# Design review of a nanobody against a bacterial cupin

The starting design is a 118-residue nanobody (VHH) modelled against a bacterial cupin type-2 domain-containing protein. It sits across the target's N-terminal segment, a short strand and a loop near the C-terminus. All structures are computed, and each effect comes from comparing predicted interfaces, with nothing measured.

Target sequence: MVIDWSKLPAVPGMRPGSVRRGICADQISAVQIEVAADAEFDGKTHWHEHEQILVVVSGFCKIVIDGQTMTARQGDLVFFPSKSRHAVIGTGPEGCVYYELFAPARPDQLPGWVGSSPLRFD

Starting nanobody: EVQLVESGGGLVQPGGSLTLSCAASGSLDDFYLMAWYRQAPGKKRELVAGIVIPILTFYMDSVKGRFTISRDNAKNSVYLQMNSLRAEDTAVYYCAAIEEGEDGELYWGQGTLVTVSS

Modelled complex:
Amino acid sequence: MVIDWSKLPAVPGMRPGSVRRGICADQISAVQIEVAADAEFDGKTHWHEHEQILVVVSGFCKIVIDGQTMTARQGDLVFFPSKSRHAVIGTGPEGCVYYELFAPARPDQLPGWVGSSPLRFD
Amino acid sequence: EVQLVESGGGLVQPGGSLTLSCAASGSLDDFYLMAWYRQAPGKKRELVAGIVIPILTFYMDSVKGRFTISRDNAKNSVYLQMNSLRAEDTAVYYCAAIEEGEDGELYWGQGTLVTVSS
């Protein structure tokens, strides 16, 4: 099936100035994140057991993984190993849009989630 | 306005099976999410299983392999088949839904009690 992101509920993302839409299946989940140019970034890293892929759809984002800073641009794929300490820490003057894929699935990112976040902080 | 009515709760022995039903007031194709939640005494309400964009099913780890969520579009209903029941499955089970569209507002049924006890 083809997913039409525009038909999914838009909820606030992790940071001010971001919007998340998502789907969740049994073993994998995916979210679309739209980040406004004026979004706020606290630089605080987190980790989780899930392996994660981030795909930049438009614009660029600045990312830290285990202390290494990098810039990901449209068409780039970023892999986050299980338990890596990571964050999106910036964007460009026009913001960005990216997808994130998780395995195992992350139903905690769906609207209506009740419970603890799987995100860990040092 | 979305209305959800649960049924099928009851008393069952450990290892037993039970089927919960949730009848919706409209077409299931209008929902982004239909899900089962549960709340045990003294605990926070928690997600159990769901159907996203009424095709993608998912389960929390505590129920995988034992519970199955399914739908019947002709009856506008969602089911939770619960097998190999355990004492810790004792809870009020709630059907919940989020409509397709702009926000993630969650609509709730009134709940149905499942008791797993000898």

Numbering runs sequentially along each chain and follows no antibody scheme. In the binder's CDR1, Tyr32 lies against target Leu8, Pro9 and Pro111 and hydrogen-bonds to the backbone of Gly22. In CDR2, Val52 and Leu56 meet target Ile23, Ile53 and Ile55 meet target Met1, Thr57 forms a backbone hydrogen bond with target Asp26, and Phe58 covers target Cys24, Ala25, Pro107 and Leu110.

The target's loop from Pro107 to Val114 also receives framework residues Tyr37, Leu47 and Met60, along with Ile98 and Leu106 of CDR3. Framework Lys64 forms a salt bridge with target Asp26. Each variant is built on and compared with the parent sequence, meaning the best design up to that point.

1. I98R is predicted to impair binding severely. Binder Ile98 rests against target Pro111, and with arginine there the nanobody can no longer be placed reliably. A long, charged side chain probably suits the nonpolar proline ring poorly. The starting design remains the parent sequence.

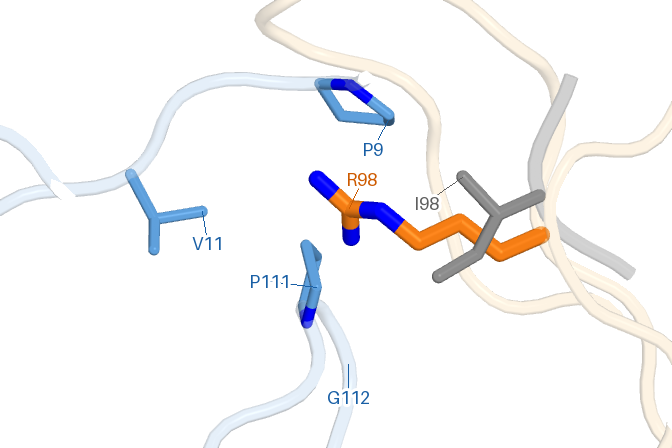
I98R beside target Pro9, Val11, Pro111 and Gly112, with the old side chain in gray, the new one in orange and the target's residues in blue. Only one of the repeated predictions is pictured each time, with dashes for its possible hydrogen bonds; the description keeps to bonds found in a majority of the models.

2. Y32S+I55W is predicted to diminish binding greatly, and it yields no dependable binding geometry. Serine lacks the ring with which binder Tyr32 spans target Leu8, Pro9 and Pro111, and is probably too short to reach Gly22. Tryptophan adds bulk where binder Ile55 meets target Met1. Either substitution could be responsible, and neither is kept.

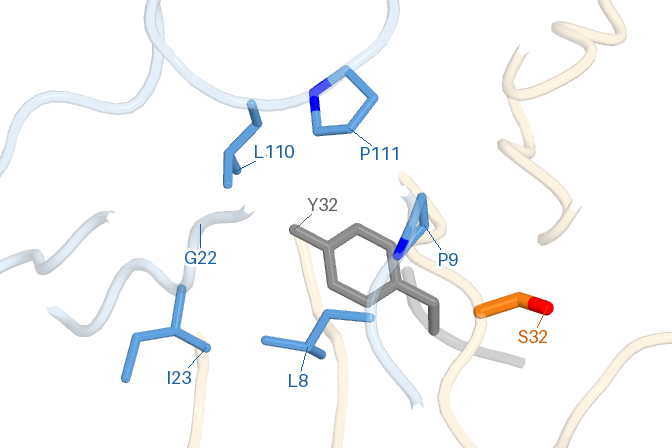
Y32S among target Leu8, Pro9, Gly22 and Pro111.

3. I53L+G101Y is predicted to boost binding strongly. Binder Leu53 keeps the contact with target Met1 and also reaches Leu8, perhaps because leucine branches farther from the backbone than isoleucine. Binder Gly101 only grazes target Lys7, Leu8 and Pro9, whereas Tyr101 lies against Lys7 and forms a backbone-to-backbone hydrogen bond with it. Elsewhere, binder Val52 gains target Leu110 and binder Pro54 gains target Met1, while binder Phe58 leaves target Ala25 and the Lys64 salt bridge is lost. Both substitutions add plausible contacts, so the credit cannot be divided. The pair enters the parent sequence.

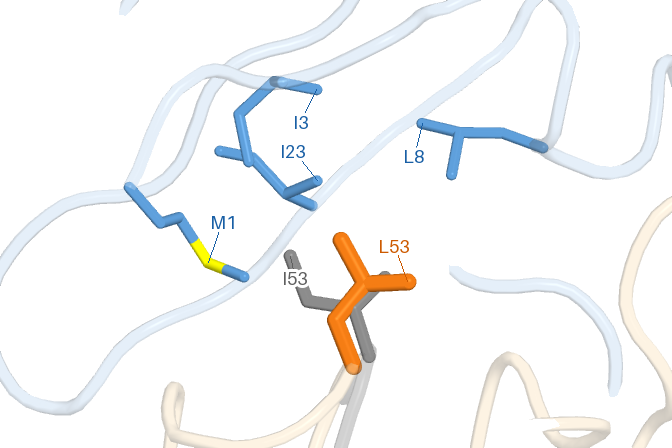
I53L with target Met1, Ile3, Leu8 and Ile23.

4. V52I+L56W is predicted to impair binding substantially. Both binder positions keep target Ile23, but Ile52 trades target Leu110 for Cys24, and Trp56 trades target Ala25 for Met1 and Ile3. The larger side chains may fit less comfortably over the strand, although the contacts alone do not explain so large a loss. The pair is dropped.

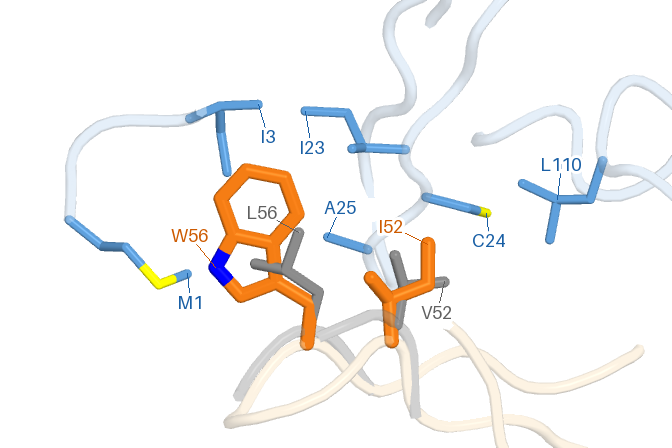
V52I+L56W near target Met1, Ile3, Ile23, Cys24, Ala25 and Leu110.

5. G104L is predicted to diminish binding. Binder Gly104 skims target Pro9, Pro111 and Gly112, while leucine makes fuller contact with Val11 and Pro111. Since the added packing brings no benefit, CDR3 may depend on the small size or backbone freedom of glycine, which stays in place.

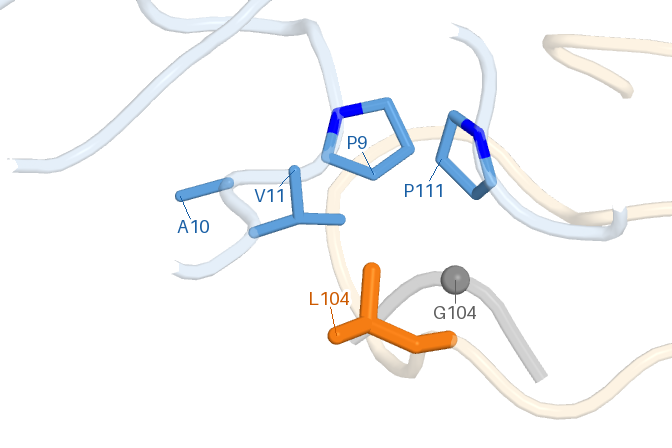
G104L facing target Pro9, Ala10, Val11 and Pro111.

6. L53Y is predicted to impair binding sharply. Binder Leu53 bridges target Met1 and Leu8, but tyrosine shifts to Lys7 and Leu8. Binder Val52 also loses target Leu110, while binder Leu56 picks up target Met1 and the Lys64 salt bridge returns. The aromatic ring seems a poor match for the space that leucine fills, and the parent sequence keeps Leu53.

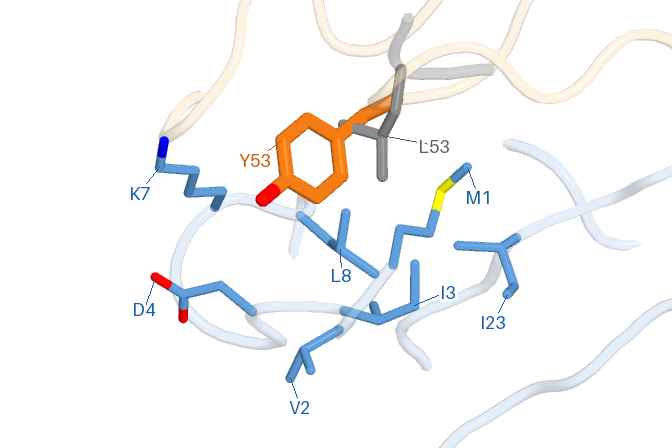
L53Y with target Met1, Ile3, Lys7, Leu8 and Ile23.

7. P54D is predicted to diminish binding. Binder Pro54 touches target Met1, whereas aspartate finds no consistent partner, and binder Val52 loses target Leu110. An unpaired charge beside a largely nonpolar patch may be costly. The substitution is not carried forward.

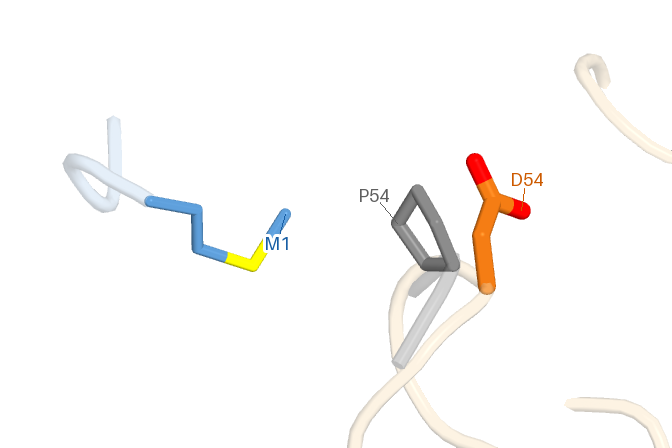
P54D beside target Met1.

8. P54M is predicted to leave binding about the same. Like aspartate, methionine gives up target Met1, and binder Val52 again loses target Leu110. Those contacts therefore seem dispensable, and the penalty in the previous variant more likely comes from aspartate itself than from removing proline. Pro54 is retained.

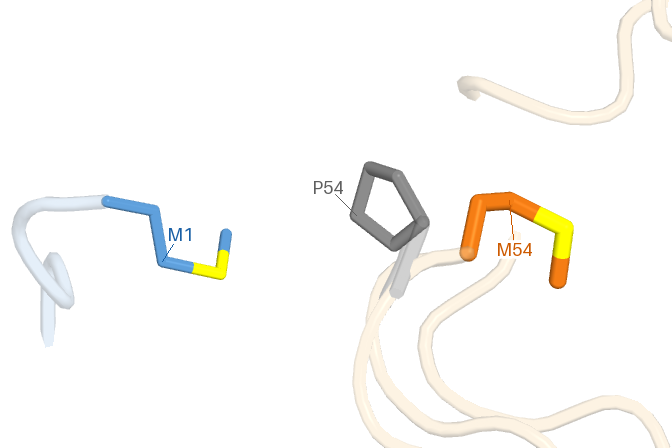
P54M beside target Met1.

9. L56K+E100Q is predicted to impair binding severely, with no trustworthy placement of the nanobody. Lysine brings a charge to where binder Leu56 covers the nonpolar target residues Ile23 and Ala25, while binder Glu100 has only a glancing contact with target Lys7 to lose. That makes L56K the likelier cause on chemical grounds, but the variant does not isolate it. Both are discarded.

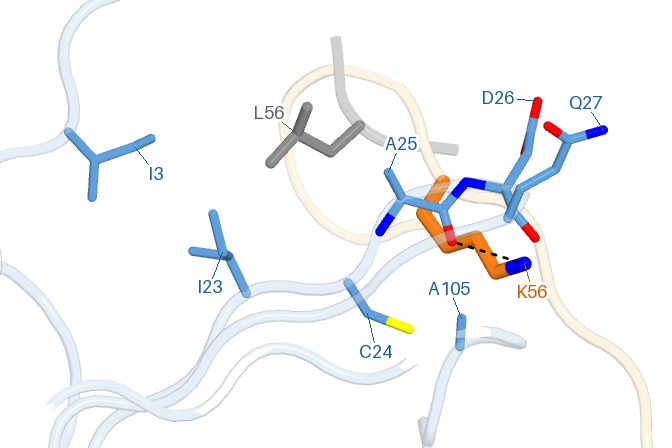
L56K near target Ile3, Ile23, Cys24, Ala25 and Asp26.

10. With E100T, predicted binding is essentially unchanged. Threonine settles against target Lys7, which binder Glu100 only brushes. The closer contact may be too modest to matter, or may be offset by the loss of a weak attraction between opposite charges. The parent sequence stays as it is.

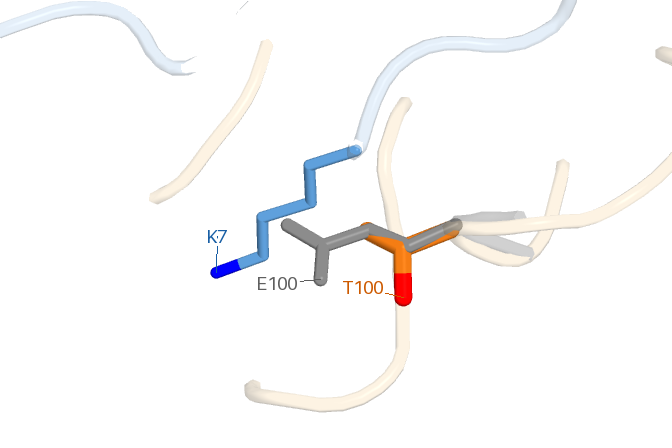
E100T next to target Lys7.

11. F58Q+I98Y is predicted to diminish binding greatly, leaving the arrangement of the complex uncertain. In the parent sequence, binder Phe58 covers target Cys24, Pro107 and Leu110, and binder Ile98 meets target Pro111. Polar glutamine may fail to replace the aromatic surface, tyrosine may crowd the proline, or both may happen. Neither is adopted.

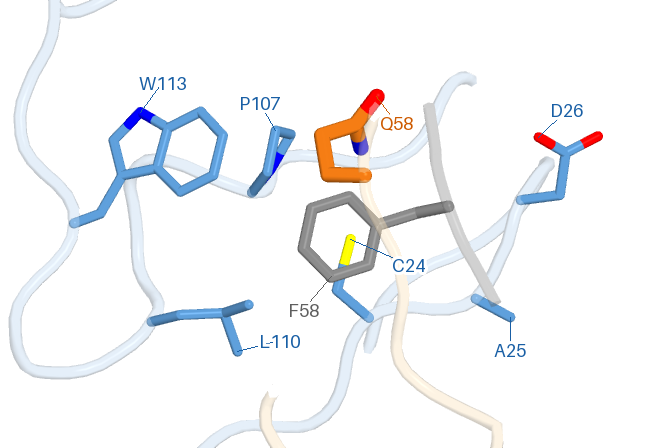
F58Q among target Cys24, Pro107, Leu110 and Trp113.

12. E100L is predicted to improve binding. Leucine turns the marginal contact of binder Glu100 with target Lys7 into side-chain packing. Lysine carries a hydrocarbon stem beneath its charged tip, so it can accept a nonpolar neighbour. Threonine also reaches Lys7 without a gain, which suggests that leucine's larger hydrophobic surface is what helps. Leu100 joins the parent sequence.

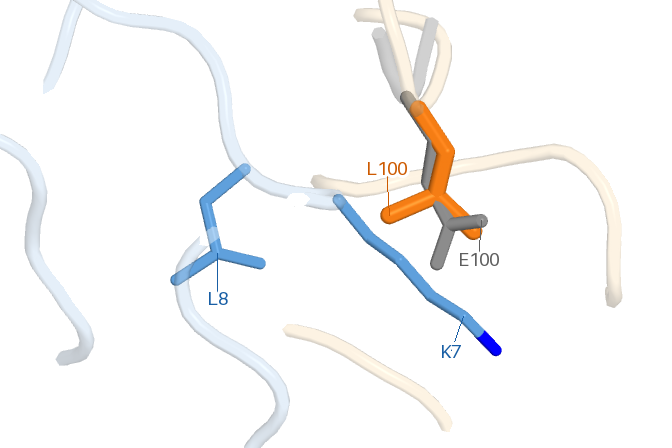
E100L next to target Lys7 and Leu8.

13. V52W is predicted to impair binding. Binder Val52 sits between target Ile23 and Leu110, and tryptophan keeps Leu110 but exchanges Ile23 for Cys24. Binder Phe58 then loses target Leu110, and binder Met60 loses target Pro107 and Trp113. The bulky indole appears to push its neighbours off the target loop, so valine stays.

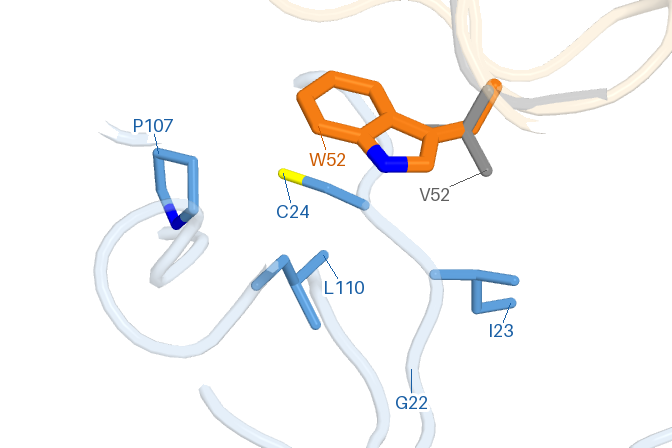
V52W with target Ile23, Cys24, Pro107 and Leu110.

14. Y32F+L53M is predicted to diminish binding. Binder Phe32 preserves the ring contacts with target Leu8, Pro9 and Pro111 and adds Leu110, but has no hydroxyl to bond with Gly22. Binder Met53 loses target Leu8 and scarcely reaches Met1, which binder Leu56 now contacts. The missing hydrogen bond and the looser packing are both plausible causes, and the pair is set aside.

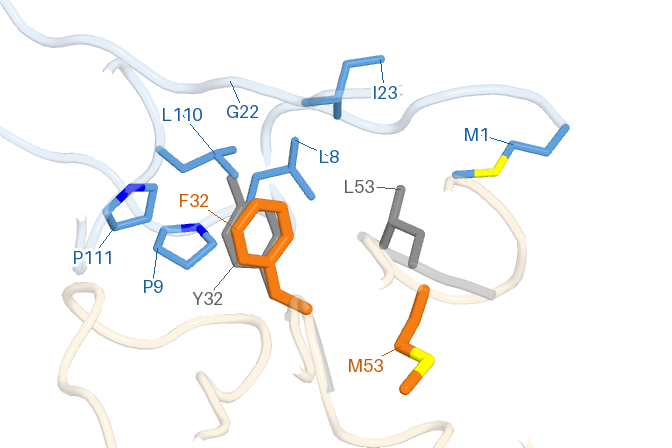
Y32F+L53M among target Met1, Leu8, Pro9, Gly22, Leu110 and Pro111.

15. G104F is predicted to impair binding. Where binder Gly104 lightly touches target Pro9 and Pro111, phenylalanine presses against Pro111 and Gly112, and binder Leu106 loses its own contact with Gly112. Together with G104L, this suggests that a large side chain here disturbs the seating of CDR3. Glycine is kept.

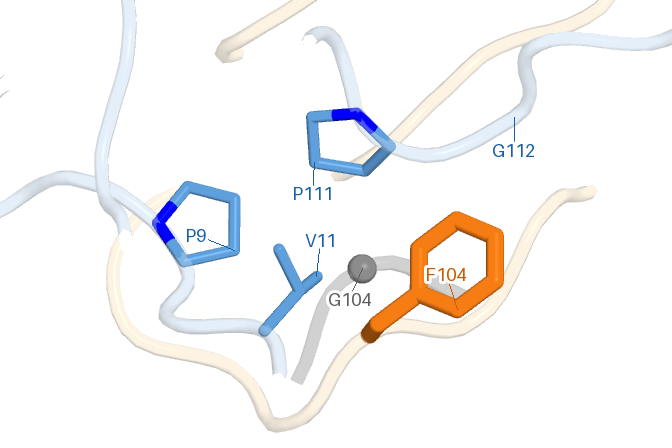
G104F facing target Pro9, Val11, Pro111 and Gly112.

16. E102S is predicted to boost binding. Glutamate and serine at this binder position both make only faint contact with target Pro9 and Ala10, so the contacts do not explain the gain. A small, uncharged residue may simply be easier to accommodate at the rim. Ser102 is carried into the parent sequence.

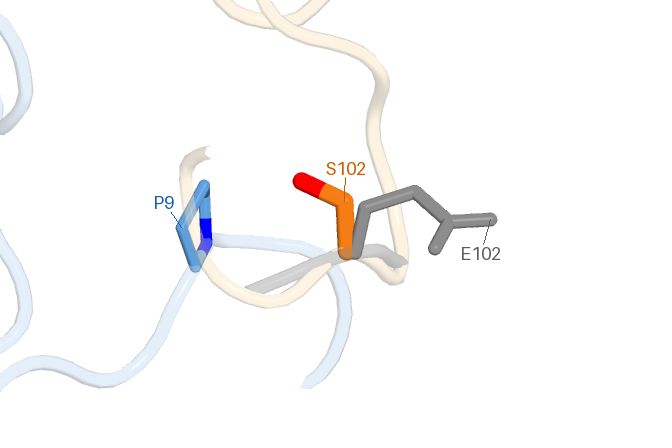
E102S near target Pro9.

17. L100D+G104L is predicted to diminish binding sharply. Binder Asp100 loses leucine's hold on target Lys7, and the backbone hydrogen bond from binder Tyr101 to that lysine disappears too. Binder Leu104 replaces glycine's light touch with packing against target Pro9, Val11 and Pro111, while binder Tyr37 gains target Val114 and binder Phe58 gains target Ala25. G104L is unfavourable alone in an earlier parent sequence, and the weakened grip on Lys7 probably adds to the cost. Neither substitution is kept.

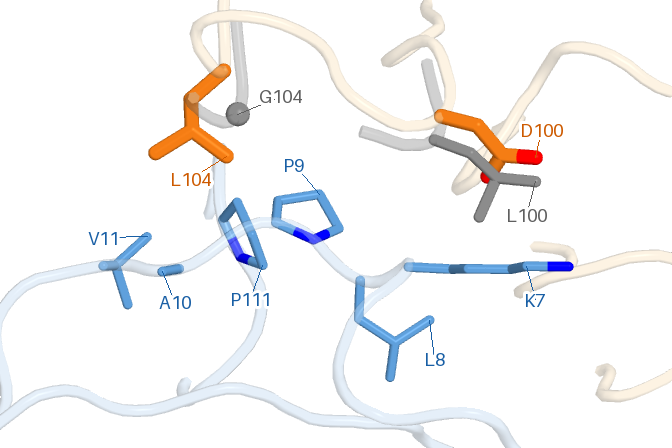
L100D+G104L along target Lys7, Pro9, Val11 and Pro111.

18. L53I+F58D is predicted to impair binding severely, and no reliable complex emerges. Binder position 53 reverts to isoleucine, which in the starting design meets target Met1 without the Leu8 contact. Aspartate puts a short, charged group where binder Phe58 covers target Cys24, Pro107 and Leu110. Both could weaken nonpolar packing, but their shares cannot be separated. The parent sequence is unchanged.

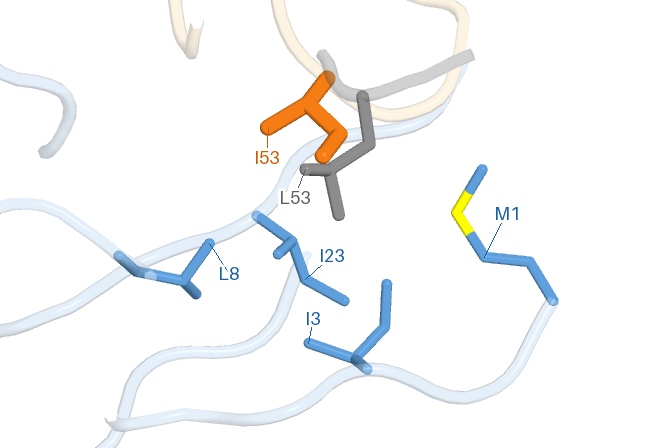
L53I with target Met1, Ile3, Leu8 and Ile23.

The best design overall is variant 16, which carries I53L+E100L+G101Y+E102S. Together these substitutions are predicted to improve binding greatly over the starting design, and the interface is modelled with confidence.

Final nanobody: EVQLVESGGGLVQPGGSLTLSCAASGSLDDFYLMAWYRQAPGKKRELVAGIVLPILTFYMDSVKGRFTISRDNAKNSVYLQMNSLRAEDTAVYYCAAIELYSDGELYWGQGTLVTVSS

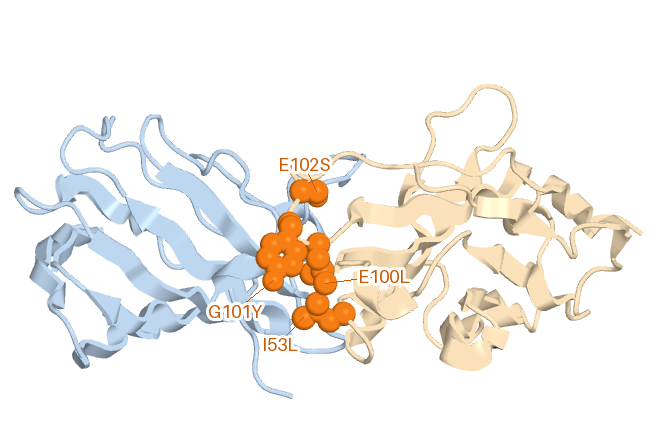
The whole final complex, with the target in pale blue, the binder in pale orange and the side chains of I53L+E100L+G101Y+E102S as orange spheres.

Against this target, the predictions favor a closely fitted, mostly nonpolar surface secured by hydrogen bonds to the target's backbone. Those bonds run from binder Tyr32, Tyr37, Thr57 and Tyr101 to target Gly22, Gly112, Asp26 and Lys7, respectively. CDR2 fares best with moderately sized aliphatic side chains: Leu53 against target Met1 and Leu8, and Val52 and Leu56 around target Ile23. Binder Phe58 and Ile98 supply aromatic and aliphatic cover for target Pro107, Leu110 and Pro111, while framework Leu47 and Met60 meet target Trp113. In CDR3, the favored arrangement has Leu100 and Tyr101 along target Lys7, serine at 102 and glycine at 104. The evidence for binder positions 32, 56, 58 and 101 comes only from paired substitutions and is correspondingly less certain.

The predictions disfavor large aromatics at binder positions 52 and 53, bulk at 104, aspartate at 54 and arginine at 98. Paired substitutions also caution against charge at 56 and 58. Target Lys7 appears better served by hydrophobic packing and a backbone hydrogen bond than by an acidic partner at binder position 100. Added contact is not enough in itself, since several larger side chains reach new target residues while predicted binding falls.